# Tuning an antibody Fv against a DUF721 domain-containing protein

The target was a DUF721 domain-containing protein from Bacteroidota: MASRGNEQHMKEAIENLLQSYSLKGKVNEKRLVAAWQDLMGKKIAKHTRKIYISHNKLFLTIDSAPLKQELSFARDKIVELVNERLGEEVVEEVVIQ

The starting design was an antibody Fv, with paired VH and VL domains: VH: QVQLVQSGAEVKKPGSSVKVSCKASGGTSITSNFSWVRQAPGQGLEWMGWINISDGVTNYAQKFQGRVIITADESSNTAYMELNSLKSEDTAVYYCAKKVIPRDFWDPGGWKEGIDIWGQGTMVTVSS VL: DIVLTQTPLSLPVSLGDQASISCRSSQSVVNSRGINQLHWYLQKPGQSPKLLIYKASNRVSGVPDRFSGSGSGTDFTLKISRVEAEDLGVYFCSQDLNPPVWTFGAGTKLELK

Predicted starting complex, target first:
């Protein structure tokens, strides 16, 4: 019986899937960063210190307290706008730091 | 206000190709995506594919994989759909569509929902 | 592979009637944030489709309040409280749970008796 051979094939398939998912995540993050100013406008882009995506969450570091407050009320809109721009459901939640 | 204007009707022979254009004009939008949808006479709507014109990323419906090529010219805000190896069942009206969110989305005046706009359609007739 | 099934496929009415159109999806169209990704379009003869209702129940600006959408998950309904001549045409439901993939129902033709 080739039980060990079947385990090896399944492990390889899982690893290829995980690697593909990781690369896709980095591509989508890069696409979002490149589009950020066009998407959110100059004012928001100027005050955005860091943008990254982790575990379907979009993390934004904003260096303006008034702007943090405005964006906090718009989290659901930001999710929709980002996913629309990327063309797929990448982000489920926005975390404003 | 954004409008989508498509190229004119075409009559094609089986085995040939057609390339339909869709130009977005009038106003500005922060969305970059165009979808292509077709409708055979008396039939429903069928999504063919999509392109993000700012980064060139595409996605095609499985039915059209290998026959459809969607491209764009970002400088002219124009998307193109080319369908190859035409058959009589490809006779249809071909639409482009996009979601429009005004560029001033974050400015005073509040938050606006995006709306879909559709081109006027391009009739493609495939006949011998 | 999400399939949308509309009923009825043809709906003959008299002007002033209430009309009710059903759309059933083969799987839930609720995204991870609890939002129904189900939309309604009207296509009048010779025209491109126009969005009427988005995310199950939200009317597009300018759409009369005689149009209402309801439902969640897999079962959705579009109602027209008093049909007017301008409402005649084909109604489509659509879903985009997994963008950019779009699927459409087969359509419901609203027509005069």
């Amino acid at each position: 019986m080739a039980s060990r051979g079947n385990e090896q094939h399944m492990k390889e398939a899982i690893e290829n899937l995980l690697q593909s998912y990781s690369l896709k995540g980095k591509v989508n993050e890069k696409r979002l960063v490149a589009a950020w100013q066009d998407l959110m406008g100059k004012k928001i882009a100027k005050h955005t210190r860091k943008i990254y995506i982790s575990h379907n969450k979009l993390f934004l570091t904003i260096d303006s307290a008034p702007l943090k407050q405005e964006l906090s009320f718009a989290r659901d809109k930001i999710v929709e706008l980002v996913n629309e721009r990327l063309g797929e459901e990448v982000v489920e939640e926005v975390v404003i730091q | 206000q954004v409008q989508l204007v498509q190229s004119g009707a075409e009559v094609k022979k089986p085995g040939s190709s057609v390339k339909v254009s869709c130009k977005a004009s009038g106003g500005t939008s922060i969305t970059s995506n165009f979808s292509w949808v077709r409708q055979a006479p008396g039939q429903g709507l069928e999504w063919m594919g999509w392109i993000n014109i700012s980064d060139g990323v595409t996605n095609y419906a499985q039915k059209f994989q290998g026959r459809v090529i969607i491209t764009a010219d970002e400088s002219s805000n124009t998307a193109y759909m080319e369908l190859n190896s035409l058959k009589s069942e490809d006779t249809a009206v071909y639409y482009c569509a996009k979601k429009v969110i005004p560029r001033d989305f974050w400015d005073p005046g509040g938050w606006k929902e995006g709306i879909d706009i559709w081109g006027q359609g391009t009739m493609v007739t495939v006949s011998s | 592979d999400i399939v949308l099934t509309q009923t009825p496929l043809s709906l003959p009415v008299s002007l002033g009637d209430q009309a009710s159109i059903s759309c059933r999806s083969s799987q839930s169209v609720v995204n991870s944030r609890g939002i129904n990704q189900l939309h309604w379009y009207l296509q009048k003869p010779g025209q491109s489709p126009k969005l009427l209702i988005y995310k199950a129940s939200n009317r597009v600006s300018g759409v009369p309040d005689r149009f209402s959408g309801s439902g969640s998950g897999t079962d959705f309904t579009l109602k027209i409280s008093r049909v007017e001549a301008e409402d005649l045409g084909v109604y489509f439901c659509s879903q985009d749970l997994n963008p950019p993939v779009w699927t459409f129902g087969a359509g419901t033709k609203l027509e005069l008796k």

The prefixes H: and L: mark the binder's heavy and light chains, and residues without a prefix belong to the target. Numbering runs sequentially along each chain and follows no antibody scheme. All structures and binding effects here were computed rather than measured.

The site was mostly helical, running from Arg31 to Ile44 and from Glu70 to Leu86, with an acidic stretch beyond. In the starting model, CDR-H3 lay against Leu39, Met40, Ile44, Ile78 and Leu81. CDR-H1 and CDR-H2 hydrogen-bonded around Glu84 and Arg85, while the light chain reached Val79, Glu80, Glu88, Glu89 and Glu92. This design served as the first lead.

## Trial 1

The first trial was H:Asp55→Arg/H:Trp111→Met/L:Arg33→Lys. H:Asp55 had formed a salt bridge with Arg31, H:Trp111 had rested on Ala74 and Lys77, and L:Arg33 had lain against Val79 and Glu92.

The combination seemed to diminish predicted affinity sharply, and no reliable binding mode emerged. An arginine facing Arg31 could have turned attraction into repulsion, but the substitutions were not tested separately.

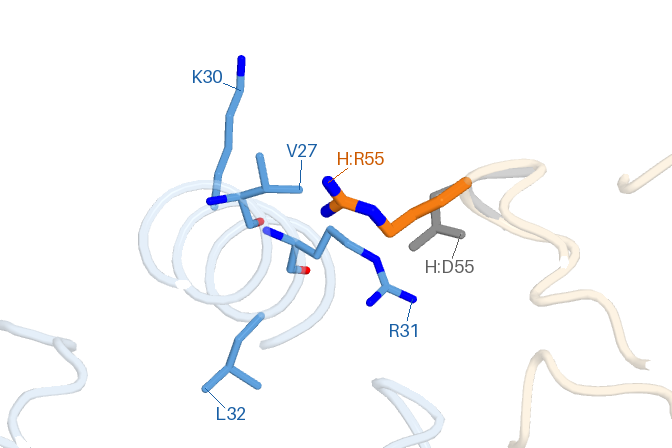
H:Asp55→Arg laid onto the earlier pose near Lys30 and Arg31, with the old side chain gray, the new one orange and target residues blue. Dashes in these pictures mark polar contacts in a single prediction; the discussion ignores those that don't recur across predictions.

## Trial 2

H:Trp106→Asp changed a CDR-H3 residue that had nestled among Met40, Ile44, Ile78 and Leu81 and hydrogen-bonded to the Leu39 backbone.

Computed against the current lead, the outcome was negative for binding. The aspartate found no lasting partner, the pose shifted, and H:Arg103 lost its salt bridge to Asp38. H:Ile101 and H:Trp111 took over some of the packing, apparently too little to replace a large ring on a hydrophobic patch.

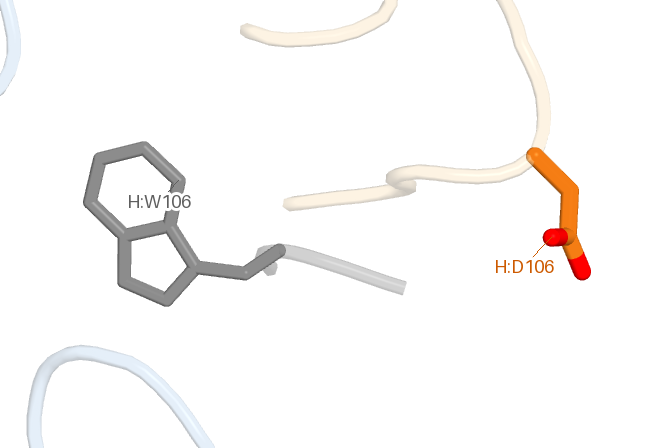
H:Trp106→Asp with the old binder laid onto the new pose and no target residue close enough to draw.

## Trial 3

Next came H:Ser32→Glu/H:Ser54→Trp/H:Val57→Asp. H:Ser32 had hydrogen-bonded to Arg85, H:Ser54 had grazed it, and H:Val57 had leaned on Arg31.

Predicted affinity fell far below that of the current lead, and the complex could not be modelled with confidence. Acids near arginines look attractive, but they, or the bulky tryptophan, may not have fitted where smaller neutral residues had sat.

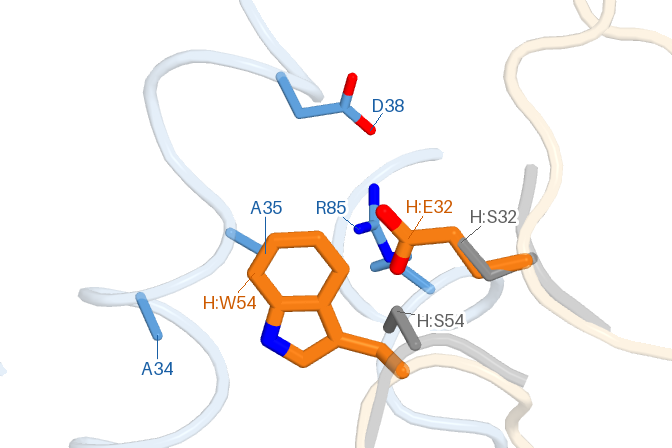
H:Ser54→Trp and H:Ser32→Glu laid onto the earlier pose near Asp38 and Arg85.

## Trial 4

L:Pro100→Arg replaced a CDR-L3 proline that had only brushed Gly87.

The substitution seemed to weaken predicted binding. The arginine hydrogen-bonded to the backbone of Leu86 and Gly87, but it also brought positive charge close to Arg31. The pose moved, breaking the bonds from H:Ser32 to Arg85 and from H:Trp106 to Leu39. Repulsion and displacement probably outweighed the local gain.

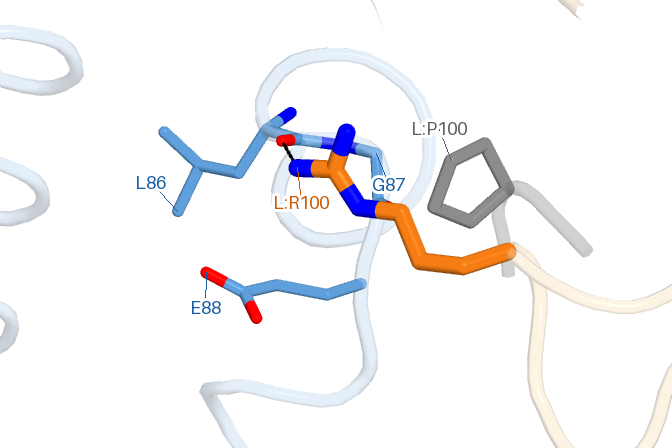
L:Pro100→Arg beside Leu86, Gly87 and Glu88.

## Trial 5

This trial combined H:Ile30→Val/H:Lys99→Arg/H:Arg103→Phe. H:Ile30 had touched Leu39 and Leu81, H:Lys99 had lain along Glu84, and H:Arg103 had paired with Asp38.

The computed outcome was strongly negative for binding, with no trustworthy pose. Phenylalanine could not have kept the salt bridge, although either of the more conservative changes might also have contributed.

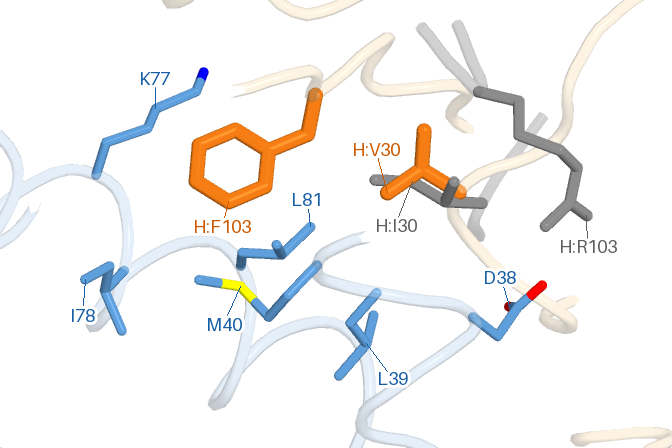
H:Ile30→Val and H:Arg103→Phe with Asp38, Leu39, Met40 and Leu81.

## Trial 6

H:Trp106→Asp/L:Asp96→Arg again removed the tryptophan from the patch around Met40. It also reversed the charge of a CDR-L3 residue that had made no persistent contact.

Predicted affinity improved, and this became the current lead. L:Arg96 formed a salt bridge with Glu84, while H:Asp106 just reached Lys43. In the shifted pose, H:Ile30 drew back from Leu39 and Leu81, H:Ile101 met Leu81, and H:Arg103 left Asp38 for Leu81 and the Leu39 backbone.

Because H:Trp106→Asp alone had been unfavorable, L:Arg96 made the difference, plausibly by offering a positive charge to an acidic surface. It was never tested with the tryptophan still present.

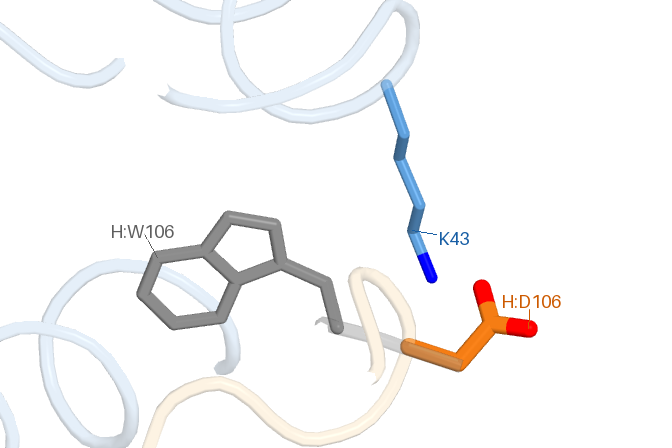
H:Trp106→Asp near Lys43, with the old binder laid onto the new pose.

## Trial 7

In H:Val57→Ile/H:Phe105→Tyr, both side chains grew slightly. The valine had contacted Arg31, and the phenylalanine had covered Met40 and Gly41.

The pair seemed to diminish predicted affinity. Both positions kept their contacts, and the tyrosine added a hydrogen bond to the Asp38 backbone. However, H:Trp50 left Leu86 and L:Pro99 lost a backbone bond to Glu88. Those losses may have mattered, but the local contacts offered no explanation.

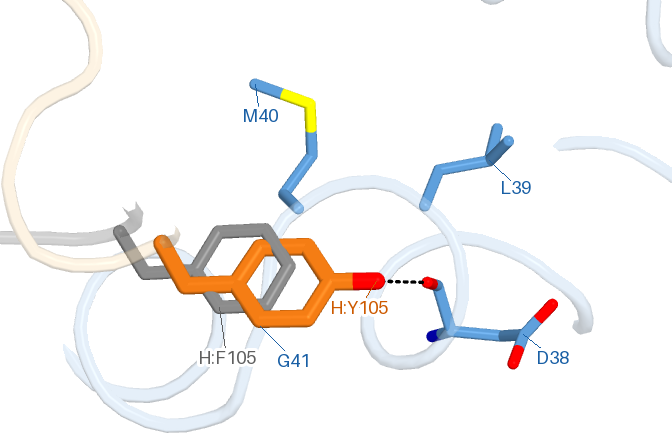
H:Phe105→Tyr beside Asp38, Leu39, Met40 and Gly41.

## Trial 8

H:Trp111→Asp altered the residue that now spanned Met40, Ile44, Lys77 and Leu81.

Against the current lead, the computed outcome was heavily negative. The aspartate scarcely reached Lys77, and H:Arg103 lost its hold on Leu39 and Leu81. H:Phe105 moved onto Ile44 and Leu71, and H:Asp104 paired with Lys77, without making up the loss. With H:Trp106 gone, this ring had probably become the main cover for the hydrophobic patch.

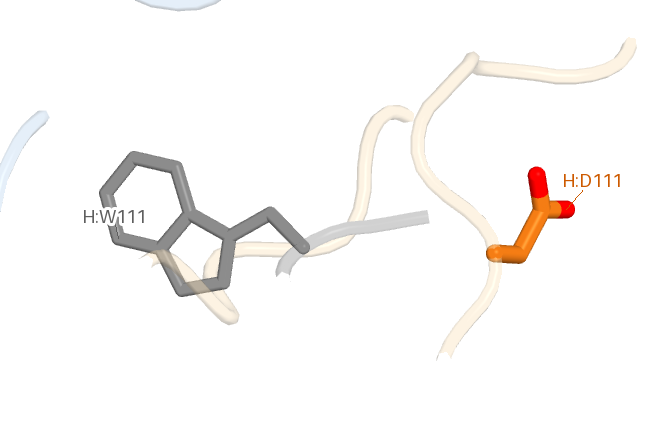
H:Trp111→Asp with the old binder laid onto the new pose and no target residue near enough to show.

## Trial 9

L:Lys55→Glu reversed a CDR-L2 charge that had paired with Glu80 while sitting close to the like-charged Lys77.

Predicted affinity dropped steeply. The glutamate now faced Glu80, replacing a salt bridge with repulsion. Of the neighboring charges, Glu80 appeared to be the one this position needed to match.

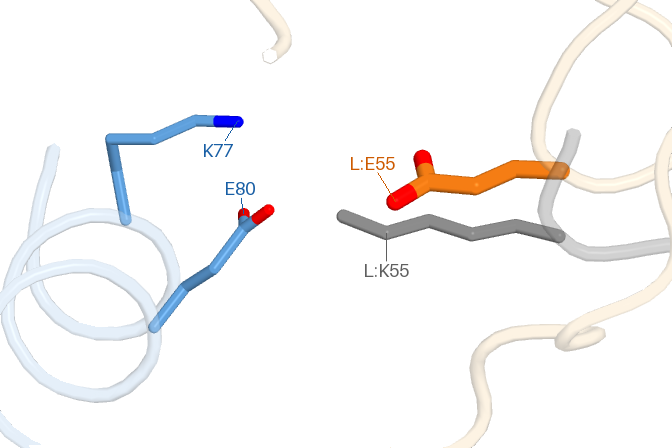
L:Lys55→Glu beside Lys77 and Glu80.

## Trial 10

H:Ile30→Ser shortened a CDR-H1 residue that by now only skimmed Leu39.

It seemed to reduce predicted affinity. The serine made glancing contacts, H:Arg103 and H:Trp111 both left Leu81, and H:Pro108 left Leu71. The cost may have come indirectly through CDR-H3, since the isoleucine itself had touched so little.

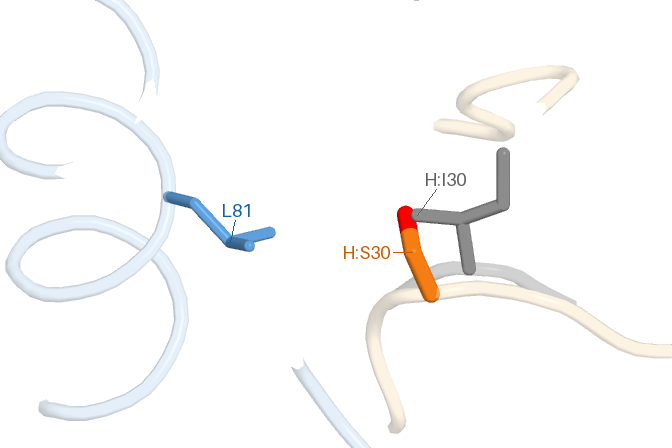
H:Ile30→Ser near Leu81.

## Trial 11

The next pair was H:Arg103→Met/L:Lys55→Arg. H:Arg103 had lain against Leu39 and Leu81, bonding to the backbone of the former, and L:Lys55 had paired with Glu80.

The computed outcome was strongly unfavorable, and no convincing complex formed. A methionine side chain cannot donate that hydrogen bond, which makes it a likely suspect, but the bulkier arginine near Lys77 could not be excluded.

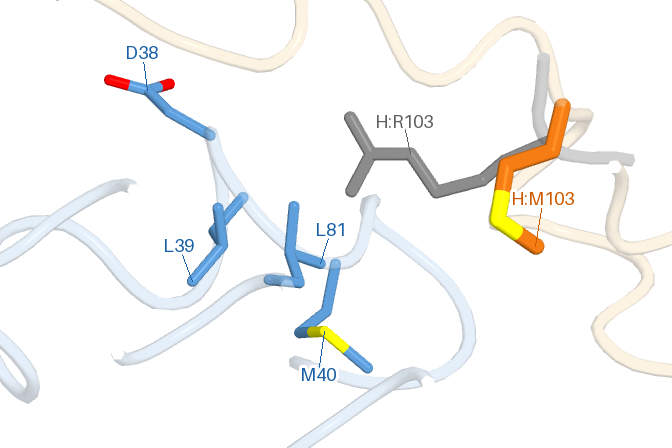
H:Arg103→Met with Asp38, Leu39, Met40 and Leu81.

## Trial 12

L:Pro100→Ser returned to the CDR-L3 proline, which now rested on Gly87.

Predicted affinity rose, giving a new lead. The serine kept that packing and hydrogen-bonded to the Gly87 backbone through both its side chain and its main chain. L:Arg33 also gained a bond to the Glu92 backbone. Replacing proline frees a backbone NH, and serine probably exploited this without the bulk and charge that arginine had brought.

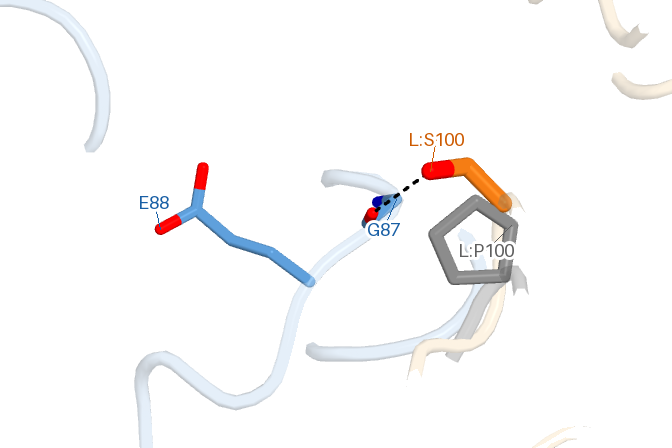
L:Pro100→Ser beside Gly87 and Glu88.

## Trial 13

H:Gly114→Ser added a side chain to a CDR-H3 position that had lightly touched Glu80.

The substitution seemed to diminish predicted affinity greatly. The serine only grazed Lys77 and Glu80, while H:Ser32 lost its contacts with Arg85. In this setting it may have disturbed the loop without gaining a bond, though the contacts hardly explained so large a drop.

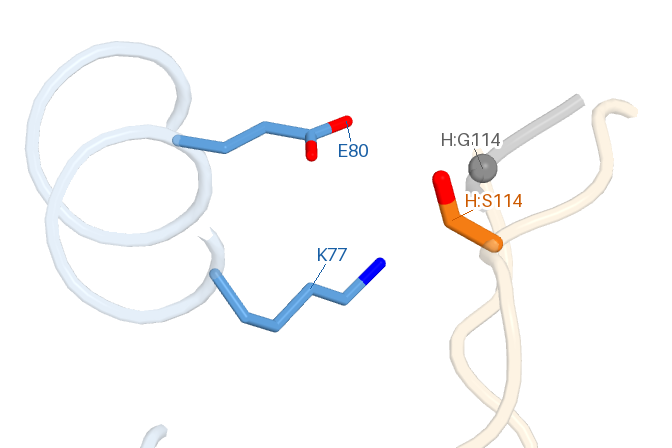
H:Gly114→Ser near Lys77 and Glu80.

## Trial 14

H:Ser32→Gly/L:Ser100→Gln replaced serines that had hydrogen-bonded to Arg85 and the Gly87 backbone, respectively.

Computed against the current lead, the outcome was negative. The glycine lost Arg85, as did H:Ser54. The glutamine still bonded to Gly87 and reached Glu88, but the main-chain hydrogen bond disappeared. Either loss could have been responsible.

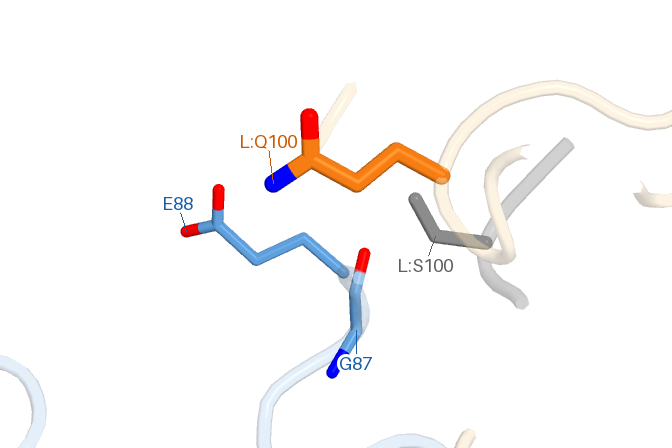
L:Ser100→Gln beside Gly87 and Glu88.

## Trial 15

This trial made H:Gly114→Ser/L:Arg96→Ser/L:Asn98→Gln. The glycine had been at the edge of Glu80, the arginine had paired with Glu84, and the asparagine had brushed Gly87 and Glu88.

Predicted affinity declined. None of the new residues held on to the target, and Arg85 exchanged H:Ser32 and H:Ser54 for H:Asn52 and H:Asp55. Losing the Glu84 salt bridge was a plausible cost, but H:Gly114→Ser had already been unfavorable by itself.

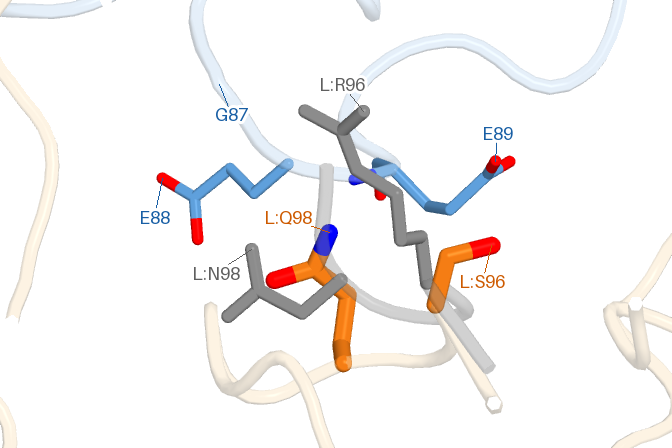
L:Asn98→Gln and L:Arg96→Ser near Gly87, Glu88 and Glu89, with the old binder laid onto the new pose.

## Trial 16

In H:Ile101→Met/L:Pro99→Glu, the isoleucine had contacted Glu80 and Leu81, and the proline had sat against Asn83, Gly87 and Glu88.

The pair seemed to leave predicted affinity about intact and was not carried forward. The methionine kept Leu81, and the glutamate kept Asn83 and Glu88. New hydrogen bonds from L:Ser32 and L:Asn98 to Glu89 may have offset the loss of H:Ser32 from Arg85.

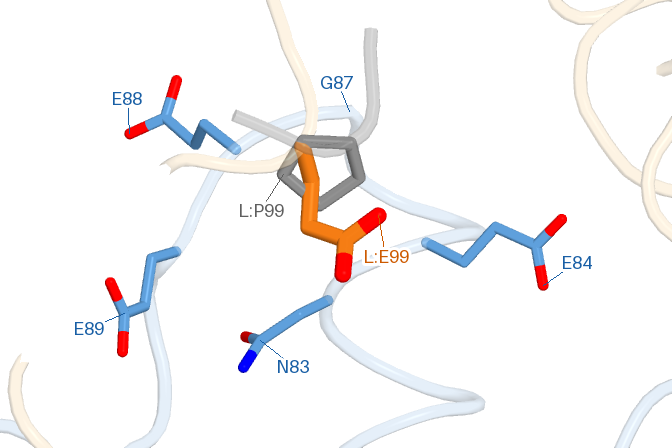
L:Pro99→Glu among Asn83, Glu84, Gly87, Glu88 and Glu89.

## Trial 17

Next was H:Ile30→Asp/H:Gly114→Ser/H:Ile115→Thr. H:Ile30 had just reached Asp38, H:Gly114 had skimmed Glu80, and H:Ile115 had made no sustained contact.

The computed outcome was positive for binding, and this became the current lead. H:Ser114 now hydrogen-bonded to Glu80, although neither H:Asp30 nor H:Thr115 engaged the target. H:Thr31 and H:Ile101 settled onto Glu84 and H:Trp50 onto Leu86, while H:Trp111 left Ile44 and Leu81 and H:Ser32 lost its bond to Arg85.

Since the serine had fared badly alone, its companions may have repositioned the loops so that it could bond. No single substitution could be credited.

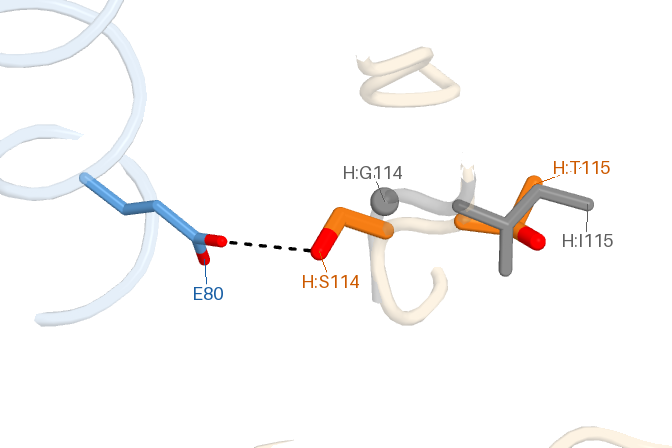
H:Gly114→Ser and H:Ile115→Thr near Glu80.

## Trial 18

H:Asn33→Phe/L:Asn31→Val made both positions hydrophobic. H:Asn33 had hydrogen-bonded to the Glu84 backbone, and L:Asn31 had lightly touched Glu89.

Predicted affinity fell far below that of the current lead. The new side chains lay against the same glutamates, but the hydrogen bond was gone, as were the contacts of H:Thr31, H:Trp50 and H:Val57. Nonpolar groups probably suited this charged surface poorly, though their separate effects were unknown.

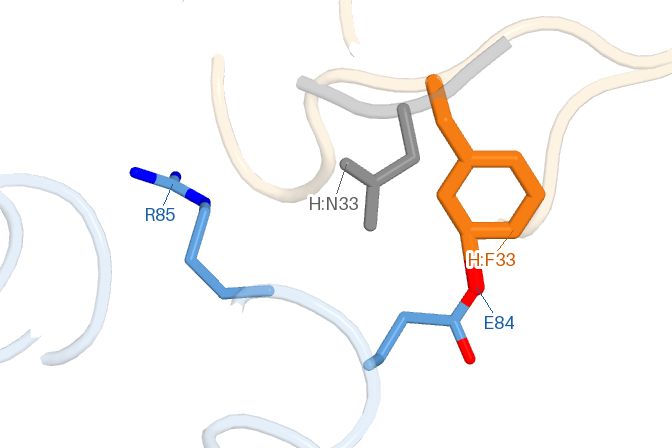
H:Asn33→Phe beside Glu84 and Arg85.

## What the predictions favor

The best design came from trial 17. It carried H:Ile30→Asp/H:Trp106→Asp/H:Gly114→Ser/H:Ile115→Thr/L:Asp96→Arg/L:Pro100→Ser, and it was predicted to bind far better than the start, with a confidently modelled interface.

Its sequence was: VH: QVQLVQSGAEVKKPGSSVKVSCKASGGTSDTSNFSWVRQAPGQGLEWMGWINISDGVTNYAQKFQGRVIITADESSNTAYMELNSLKSEDTAVYYCAKKVIPRDFDDPGGWKESTDIWGQGTMVTVSS VL: DIVLTQTPLSLPVSLGDQASISCRSSQSVVNSRGINQLHWYLQKPGQSPKLLIYKASNRVSGVPDRFSGSGSGTDFTLKISRVEAEDLGVYFCSQRLNPSVWTFGAGTKLELK

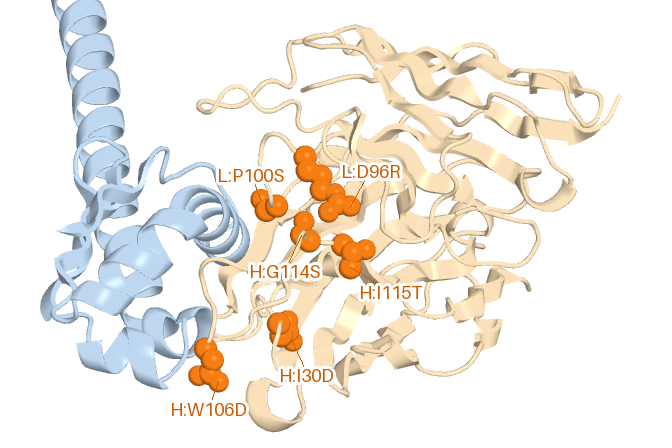
The final complex, with the target pale blue, the binder pale orange and the side chains that differ from the start shown as orange spheres.

The predictions favored positive charge toward Glu80 and Glu84, supplied in the final model by L:Lys55 and H:Lys99. L:Arg96 helped when introduced, although its salt bridge was not among the final contacts. Other charges were matched locally, with H:Asp55 at Arg31, H:Glu113 at Lys77 and L:Arg33 at Asp76.

The hydrophobic patch around Met40 and Leu81 appeared to want large or nonpolar cover, from H:Trp111, H:Phe105 and H:Ile101. Exposed backbone suited hydrogen-bond donors: H:Arg103 at Leu39, H:Asn33 at Glu84, H:Asn52 at Arg85 and the small L:Ser100 at Gly87. H:Ser114 was favorable only in the design that also carried H:Asp30 and H:Thr115.

The models argued against an acid at L:55, a long basic residue at L:100, and replacing a CDR-H3 tryptophan with an acid without a compensating gain. More tentatively, they disfavored hydrophobic replacements for the residues that bonded to the target's backbone.